The starting design was a 71-residue minibinder modelled against hemerythrin, with its first helix lying along a largely helical surface of the target.

Target sequence: MRKEDPAGWSDDYSVGIPEIDEQHKTLFELVNKIHDAISAHQGSAASREVMDQLVEYTRVHFALEQNLMHTGNFPGYKEHCVLHTNLIDEVVSMQEKINSGKVAISFELLHFLRNWLSKHILVEDKQYARYFNTHGHDQFSNWARRSDEAMKKQRKKWWKFW

Starting binder sequence: MSDEKIDKLIAVIILAQVYIMDWIAGFRKYKRKKESGEVDDDDGEKLLAAILKKMIKDLKELKKMLKEILA

This is the structural model for those sequences.
Amino acid sequence: MRKEDPAGWSDDYSVGIPEIDEQHKTLFELVNKIHDAISAHQGSAASREVMDQLVEYTRVHFALEQNLMHTGNFPGYKEHCVLHTNLIDEVVSMQEKINSGKVAISFELLHFLRNWLSKHILVEDKQYARYFNTHGHDQFSNWARRSDEAMKKQRKKWWKFW
Amino acid sequence: MSDEKIDKLIAVIILAQVYIMDWIAGFRKYKRKKESGEVDDDDGEKLLAAILKKMIKDLKELKKMLKEILA
């Protein structure tokens, strides 16, 4: 359980669905954790481990969002999925280069990720949030909660970090 | 009705969505490398074969998970 909001988060990022808000906070927290590992000179293995955590968490988070948008008939679903796919392409490609030793994790990469997350949440995620406020908010909030809980129940078996 | 089995099915559906995103990302990366000339035809064919092998592995894992729910 989170004791306080991560650096970079503000209440402006809230989409009105507590489980999604917590997932967004976790994404900022993981970016901050990589930044801190680099700043503290904790070595490339520590930074790579947290990068792996970030990539896994992002993949699961995007799948949960896409499931919510699809089951809720959000009109912008397909366009939103393209944005998710584009980021996943980029972070997986960078992860492979980092893990093979070709590229080191940089503050420039972390700045890119933080800015991407900030912009995506404030512009794109808010679109589905506004839609659901007028199209059965409680139903979609309940589905988000159930989906999050279902994935957490499989943590030891299927996912290391959810 | 078993809520635990329903929860497991929800998780398998979300995992399948993660796999699909990975497959799409891999294929789009392959196309970009082929179009840019970064890989030749022989290396491109090996990359595509690796993508297909991962898809088969992921599908086998999903099948296993569904069988566990049915049991």

On binder helix 1, I10, A11, V12, I14 and L15 covered a largely nonpolar patch including target L64, W143, A150, M151, W158 and W159. Binder Q17 hydrogen-bonded to target N67, while V18 and M21 lay against the stretch from target R59 to A63. Binder D7, D22, R28, K29 and R32 formed flanking salt bridges, and helix 2 reached target K157 and W158. All structures and effects described here were computed rather than measured by experiment. Below, residues belong to the binder unless assigned to the target.

With D3->E + V12->L, the predicted affinity of the binder for the target rose. D3 had only grazed target R146, whereas the longer glutamate formed a salt bridge with it. Leucine kept the contact of position 12 with target W158, and I14 gained one with target A63. Either change could have been responsible, and both were carried forward.

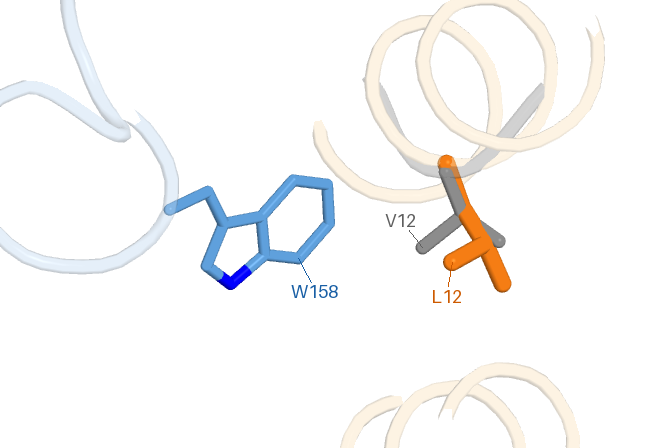
V12->L beside target W158, with the old side chain in gray, the new one in orange and the target in blue. In every panel, a dashed line is a polar contact in that particular model; the text follows the consensus of the predictions, so the two can differ.

I10->V + L12->K was a large predicted loss for binding relative to the best design so far. The variant could not be placed reliably on the target. I10 had rested against target W143, R146, S147 and A150, and L12 against target W158, so shortening one and charging the other may have weakened the nonpolar packing.

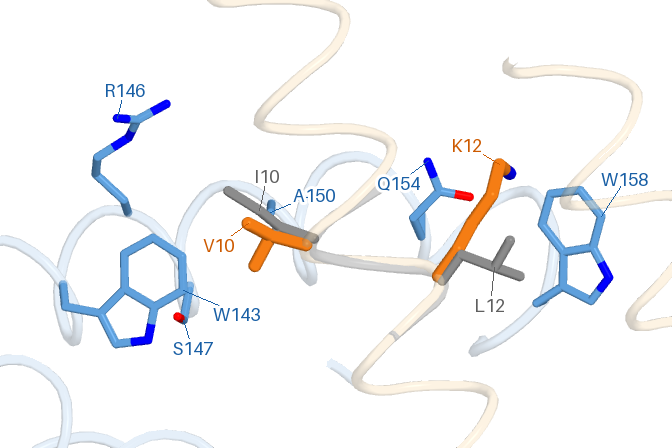
I10->V + L12->K, with target W143, R146, A150 and W158.

The I14->Y + A25->D variant's computed affinity was far lower than that of the best design so far, and no dependable bound structure emerged. Tyrosine may have been too bulky for the space I14 filled among target A63, L64 and M151, while aspartate at position 25 may have been repelled by nearby target D89.

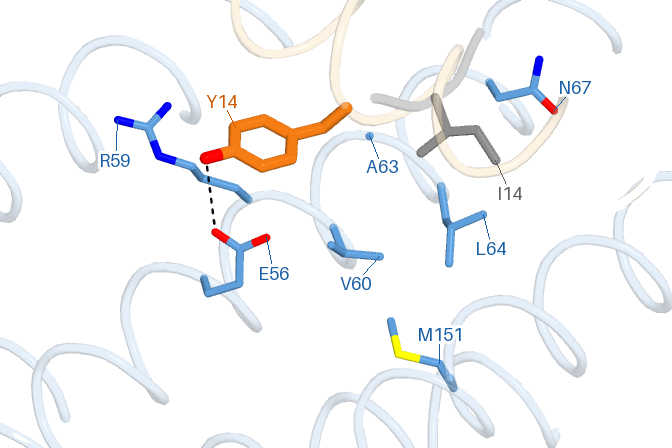
I14->Y among target A63, L64, N67 and M151.

With A11->R + I14->V + A25->G, affinity was expected to decrease sharply, and the binder's placement became uncertain. Arginine put a long, charged side chain where alanine had fitted against target A150, M151 and W158. Valine offered less packing surface and glycine tends to destabilize helices, so any of these changes could have contributed.

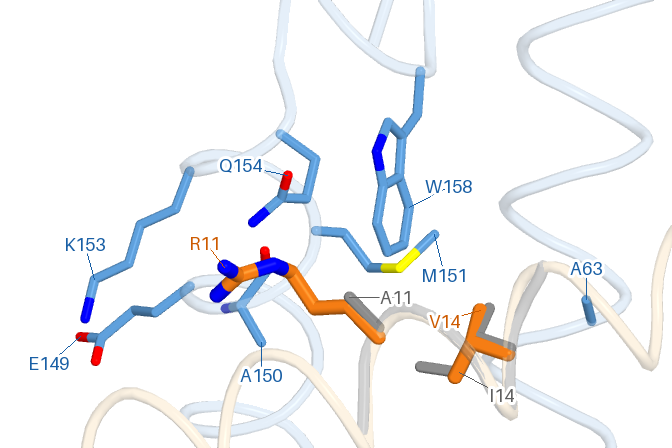
A11->R + I14->V overlaid on the earlier design's pose, with target A63, A150, M151 and W158.

With I10->H + L15->K + R28->I introduced, modelled affinity fell steeply. H10 hydrogen-bonded to target N67 and S147 but lacked the isoleucine's contacts with target R146 and A150. K15 stayed against target W159 and exchanged packing on target W158 for a hydrogen bond to its backbone. I28 lost the arginine's hold on target T85 and N86. The new hydrogen bonds apparently did not repay these losses.

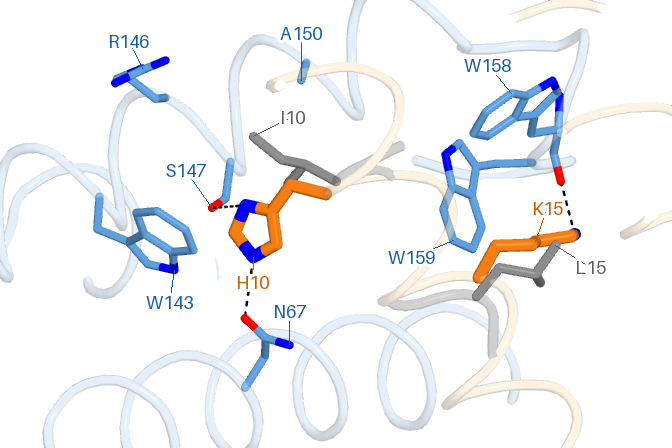
I10->H + L15->K, with target N67, W143, S147, W158 and W159.

With Q17->L, predicted affinity dropped far below that of the best design so far, and no reliable complex was obtained. Leucine cannot make the hydrogen bond that glutamine had made to target N67, which suggested that this site needed a polar group.

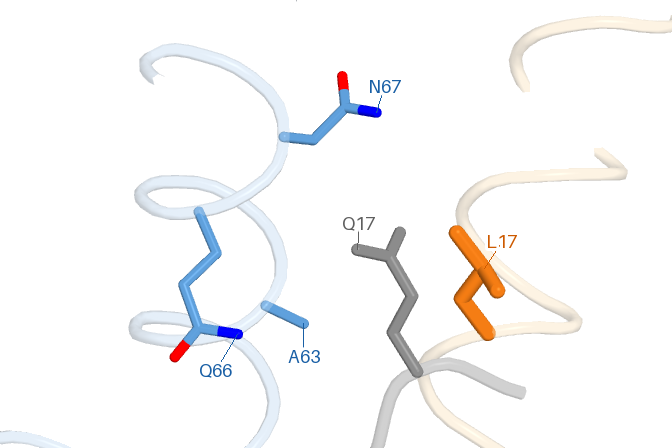
Q17->L beside target A63, Q66 and N67.

D7->N + V18->I + I69->R was a large computed loss for binding and left the binding mode unresolved. Asparagine removed the charge that had paired with target R146 and K153. Isoleucine added bulk against target R59, V60 and W159, and arginine introduced charge where I69 had brushed target W158. Their effects could not be separated.

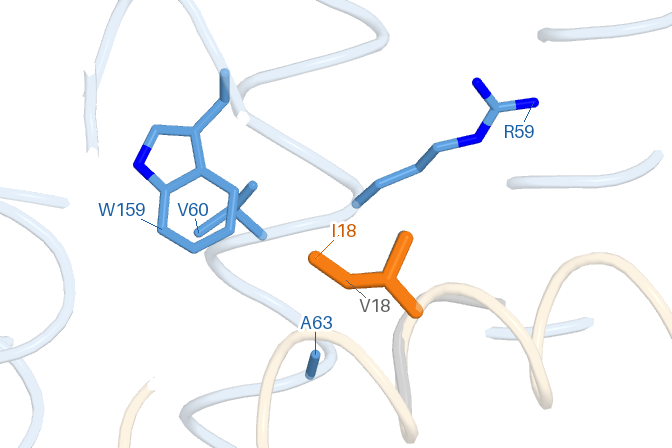
V18->I among target R59, V60, A63 and W159.

The A11->F variant's predicted affinity was lower than that of the best design so far. Phenylalanine kept the alanine's partners and also reached target Q154 and W159, and binder E61 came against target W158. However, L12 lost contact with target W158 and I14 with target A63, suggesting that the ring made room for itself at its neighbours' expense.

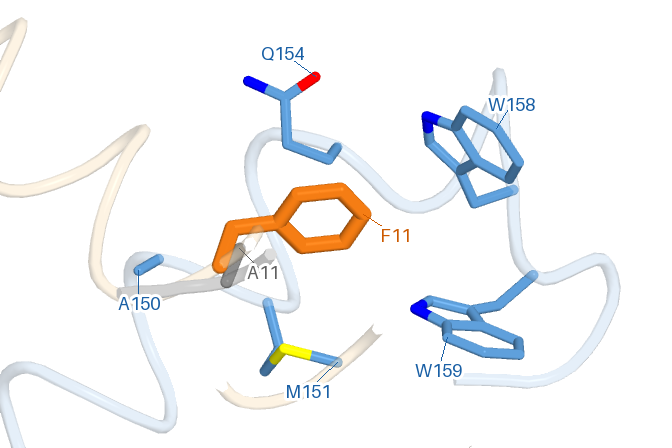
A11->F among target A150, M151, Q154, W158 and W159.

For M21->F + D22->G + A25->D, a large decrease in affinity was predicted, with no trustworthy bound arrangement. A rigid ring replaced the flexible methionine that had fitted against target R59, F62 and A63, and glycine removed the salt bridge to target R59. Aspartate again risked repulsion from target D89.

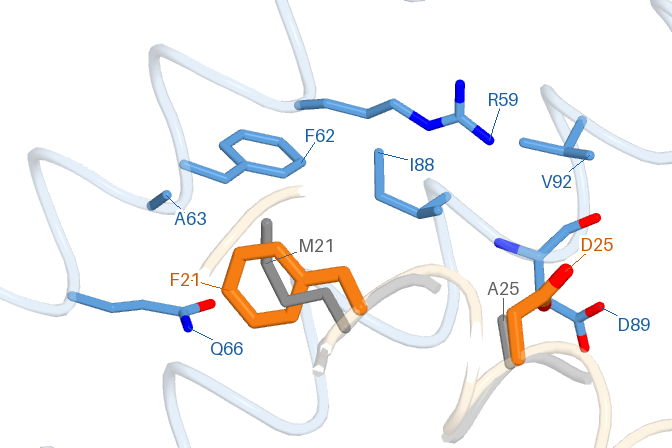
M21->F + A25->D overlaid on the earlier design's pose, with target R59, F62, A63 and D89.

With E3->K + I14->K introduced, computed affinity fell greatly, and the binder could not be positioned with confidence. One lysine reversed the charge that had paired with target R146. The other brought charge to the nonpolar site at target A63, L64 and M151, where burying it would probably be costly.

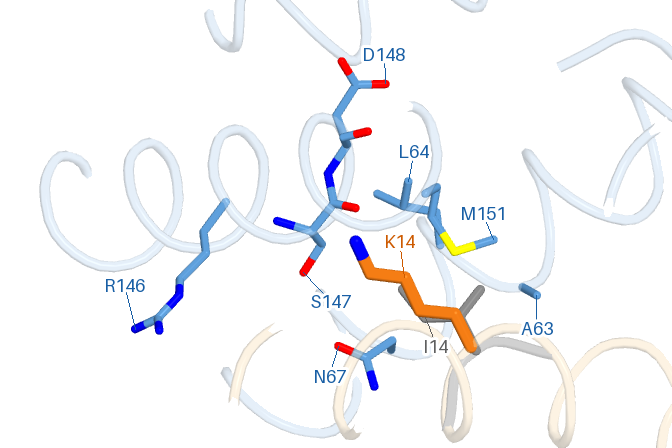
I14->K overlaid on the earlier design's pose, with target A63, L64 and M151.

With R28->Y, the modelled affinity of the binder declined. Tyrosine still lay against target T85 but did not reproduce the hydrogen bond to target N86. Losing that bond, or the positive charge near target D89, may explain the result.

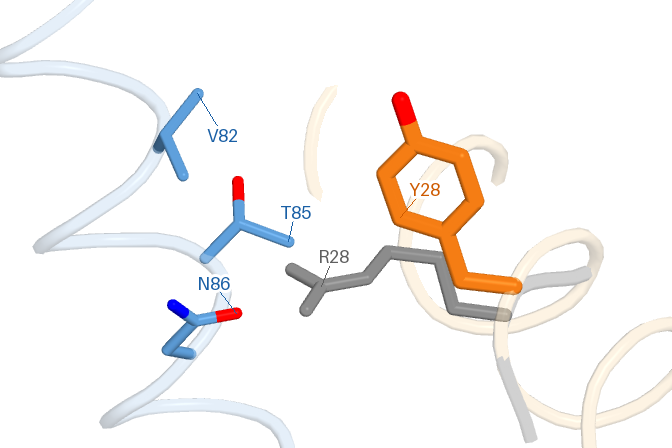
R28->Y beside target V82, T85 and N86.

M21->A + I69->V was a large loss for predicted binding and yielded no convincing complex. Alanine was probably too short to cover target R59, F62 and A63 as methionine had. Because I69 had only skimmed target W158, position 21 was the likelier cause, though it was not changed alone.

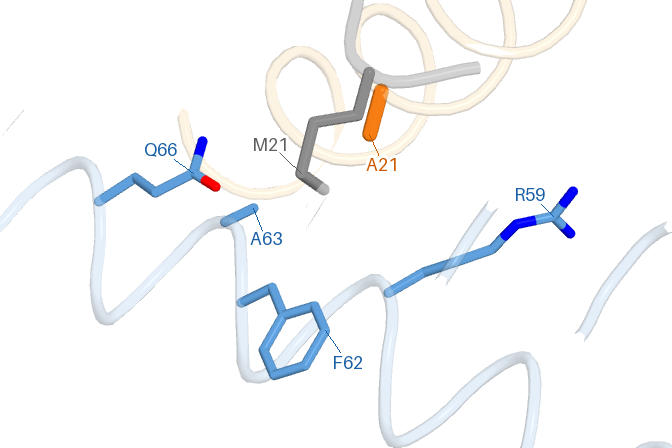
M21->A overlaid on the earlier design's pose, with target R59, F62, A63 and Q66.

The R28->H + R32->L variant's modelled affinity was much lower than that of the best design so far. R28 had engaged target T85 and N86, and R32 had formed a salt bridge with target D89, but neither replacement made a lasting contact. I14 also parted from target A63, and M21 from target R59. Long, basic side chains seemed to help anchor this end of the helix.

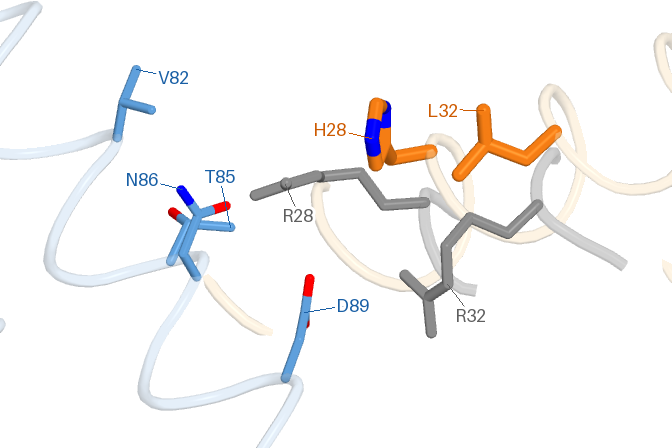
R28->H + R32->L, with target T85, N86 and D89.

With M65->K, affinity was expected to stay about the same. Lysine lay against target W158 as methionine had, presumably through its aliphatic stem, although M21 lost contact with target R59. The change was not kept.

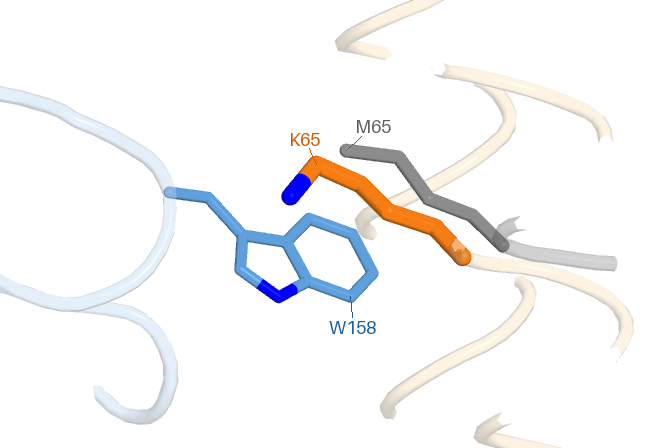
M65->K beside target W158.

With Q17->T introduced, predicted affinity rose. Threonine preserved the hydrogen bond to target N67 and added packing against target A63. Its hydroxyl and methyl groups apparently suited this mixed site, where leucine had offered only nonpolar surface. This variant became the best design so far.

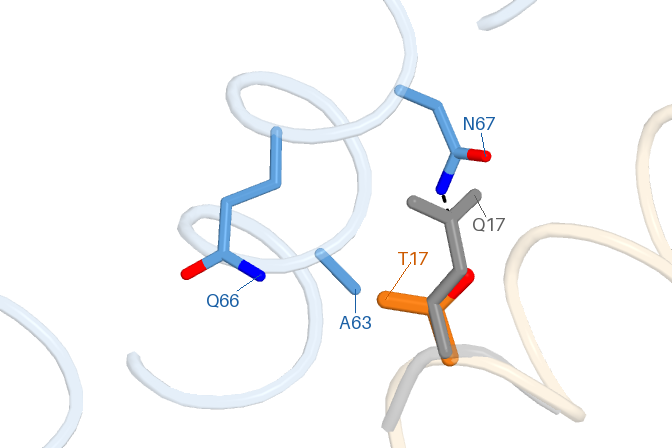
Q17->T beside target A63, Q66 and N67.

With K8->A + D22->R + A25->S, computed affinity increased. Position 22 exchanged its salt bridge with target R59 for one with target E56, while lying against target R59 despite their like charges. S25 hydrogen-bonded to that same target arginine, and position 8 remained marginal to the interface. A11 gained contacts with target M151 and Q154, and I14 with target N67, whereas R28 left target T85 and K29 lost its salt bridge to target E96. No single change could be credited, and all three were carried forward.

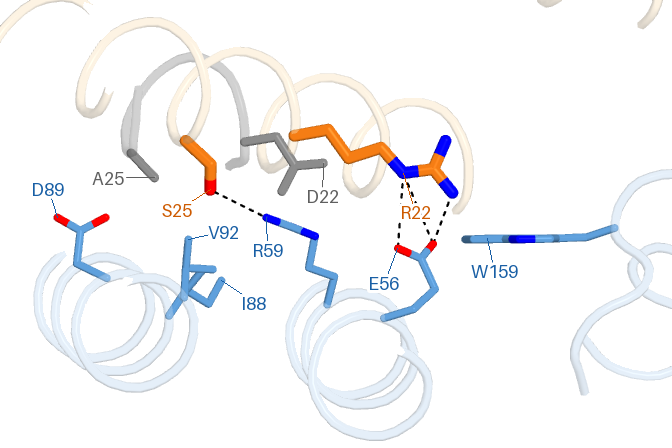
D22->R + A25->S, with target E56, R59, I88 and D89.

The E38->D variant's predicted affinity was about the same as that of the best design so far. Neither acid at this loop position engaged the target steadily. A11 lost its contact with target M151 without evident cost, and the change was not retained.

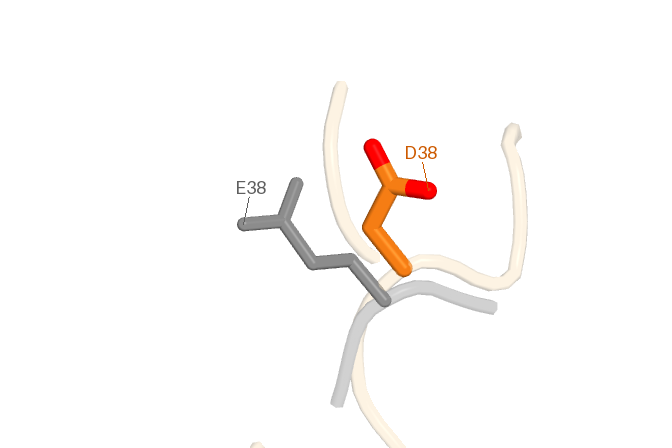
E38->D, with no target residue close enough to be drawn.

With D43->E, affinity was expected to remain essentially level. This helix 2 position made no stable target contact in either form. R28 regained target T85 and K29 its salt bridge to target E96, but the contacts did not explain why no benefit followed. The change was not kept.

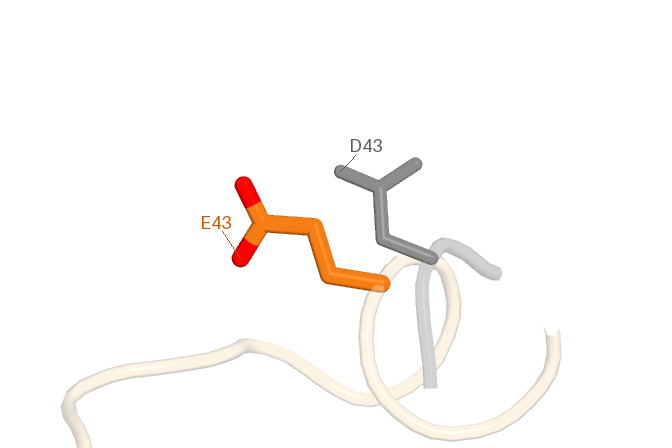
D43->E, with no target residue near enough to show.

The best design overall carried D3->E + K8->A + V12->L + Q17->T + D22->R + A25->S. Its interface was modelled with confidence, and it was predicted to bind far better than the starting design.

Final binder sequence: MSEEKIDALIALIILATVYIMRWISGFRKYKRKKESGEVDDDDGEKLLAAILKKMIKDLKELKKMLKEILA

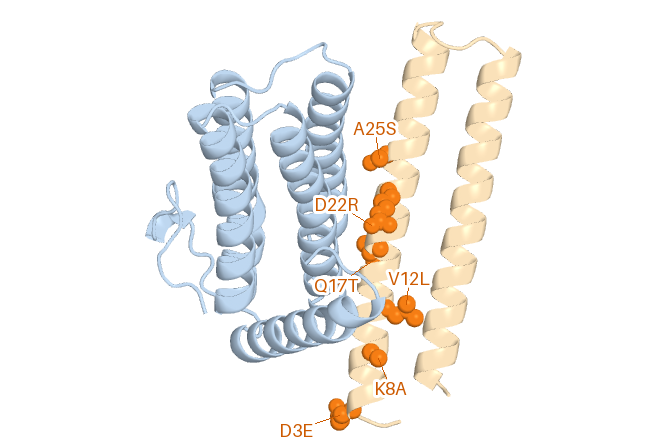
The final complex, with the target in pale blue, the binder in pale orange and the side chains that differ from the start as orange spheres.

For this target, the predictions favored a helix with a closely fitted nonpolar face. I10, L12 and L15 covered the target's tryptophans, a small A11 left its neighbours room to pack, and I14, V18 and M21 lay along target R59 to L64. Position 17 did best with a short polar side chain able both to hydrogen-bond to target N67 and to touch target A63; threonine there was the only gain traced to a single change.

Around this face, the predictions favored acids at positions 3 and 7 opposite target R146, and arginines at 28 and 32, which finally paired with target D89 and E96. R22 and S25, facing target E56 and R59, were favored as part of a combination. Single changes argued against a bulky ring at 11, a purely nonpolar side chain at 17 and tyrosine at 28. Combined changes suggested, less directly, avoiding charge or altered size in the central packing positions, an acid at 25 and glycine within the helix.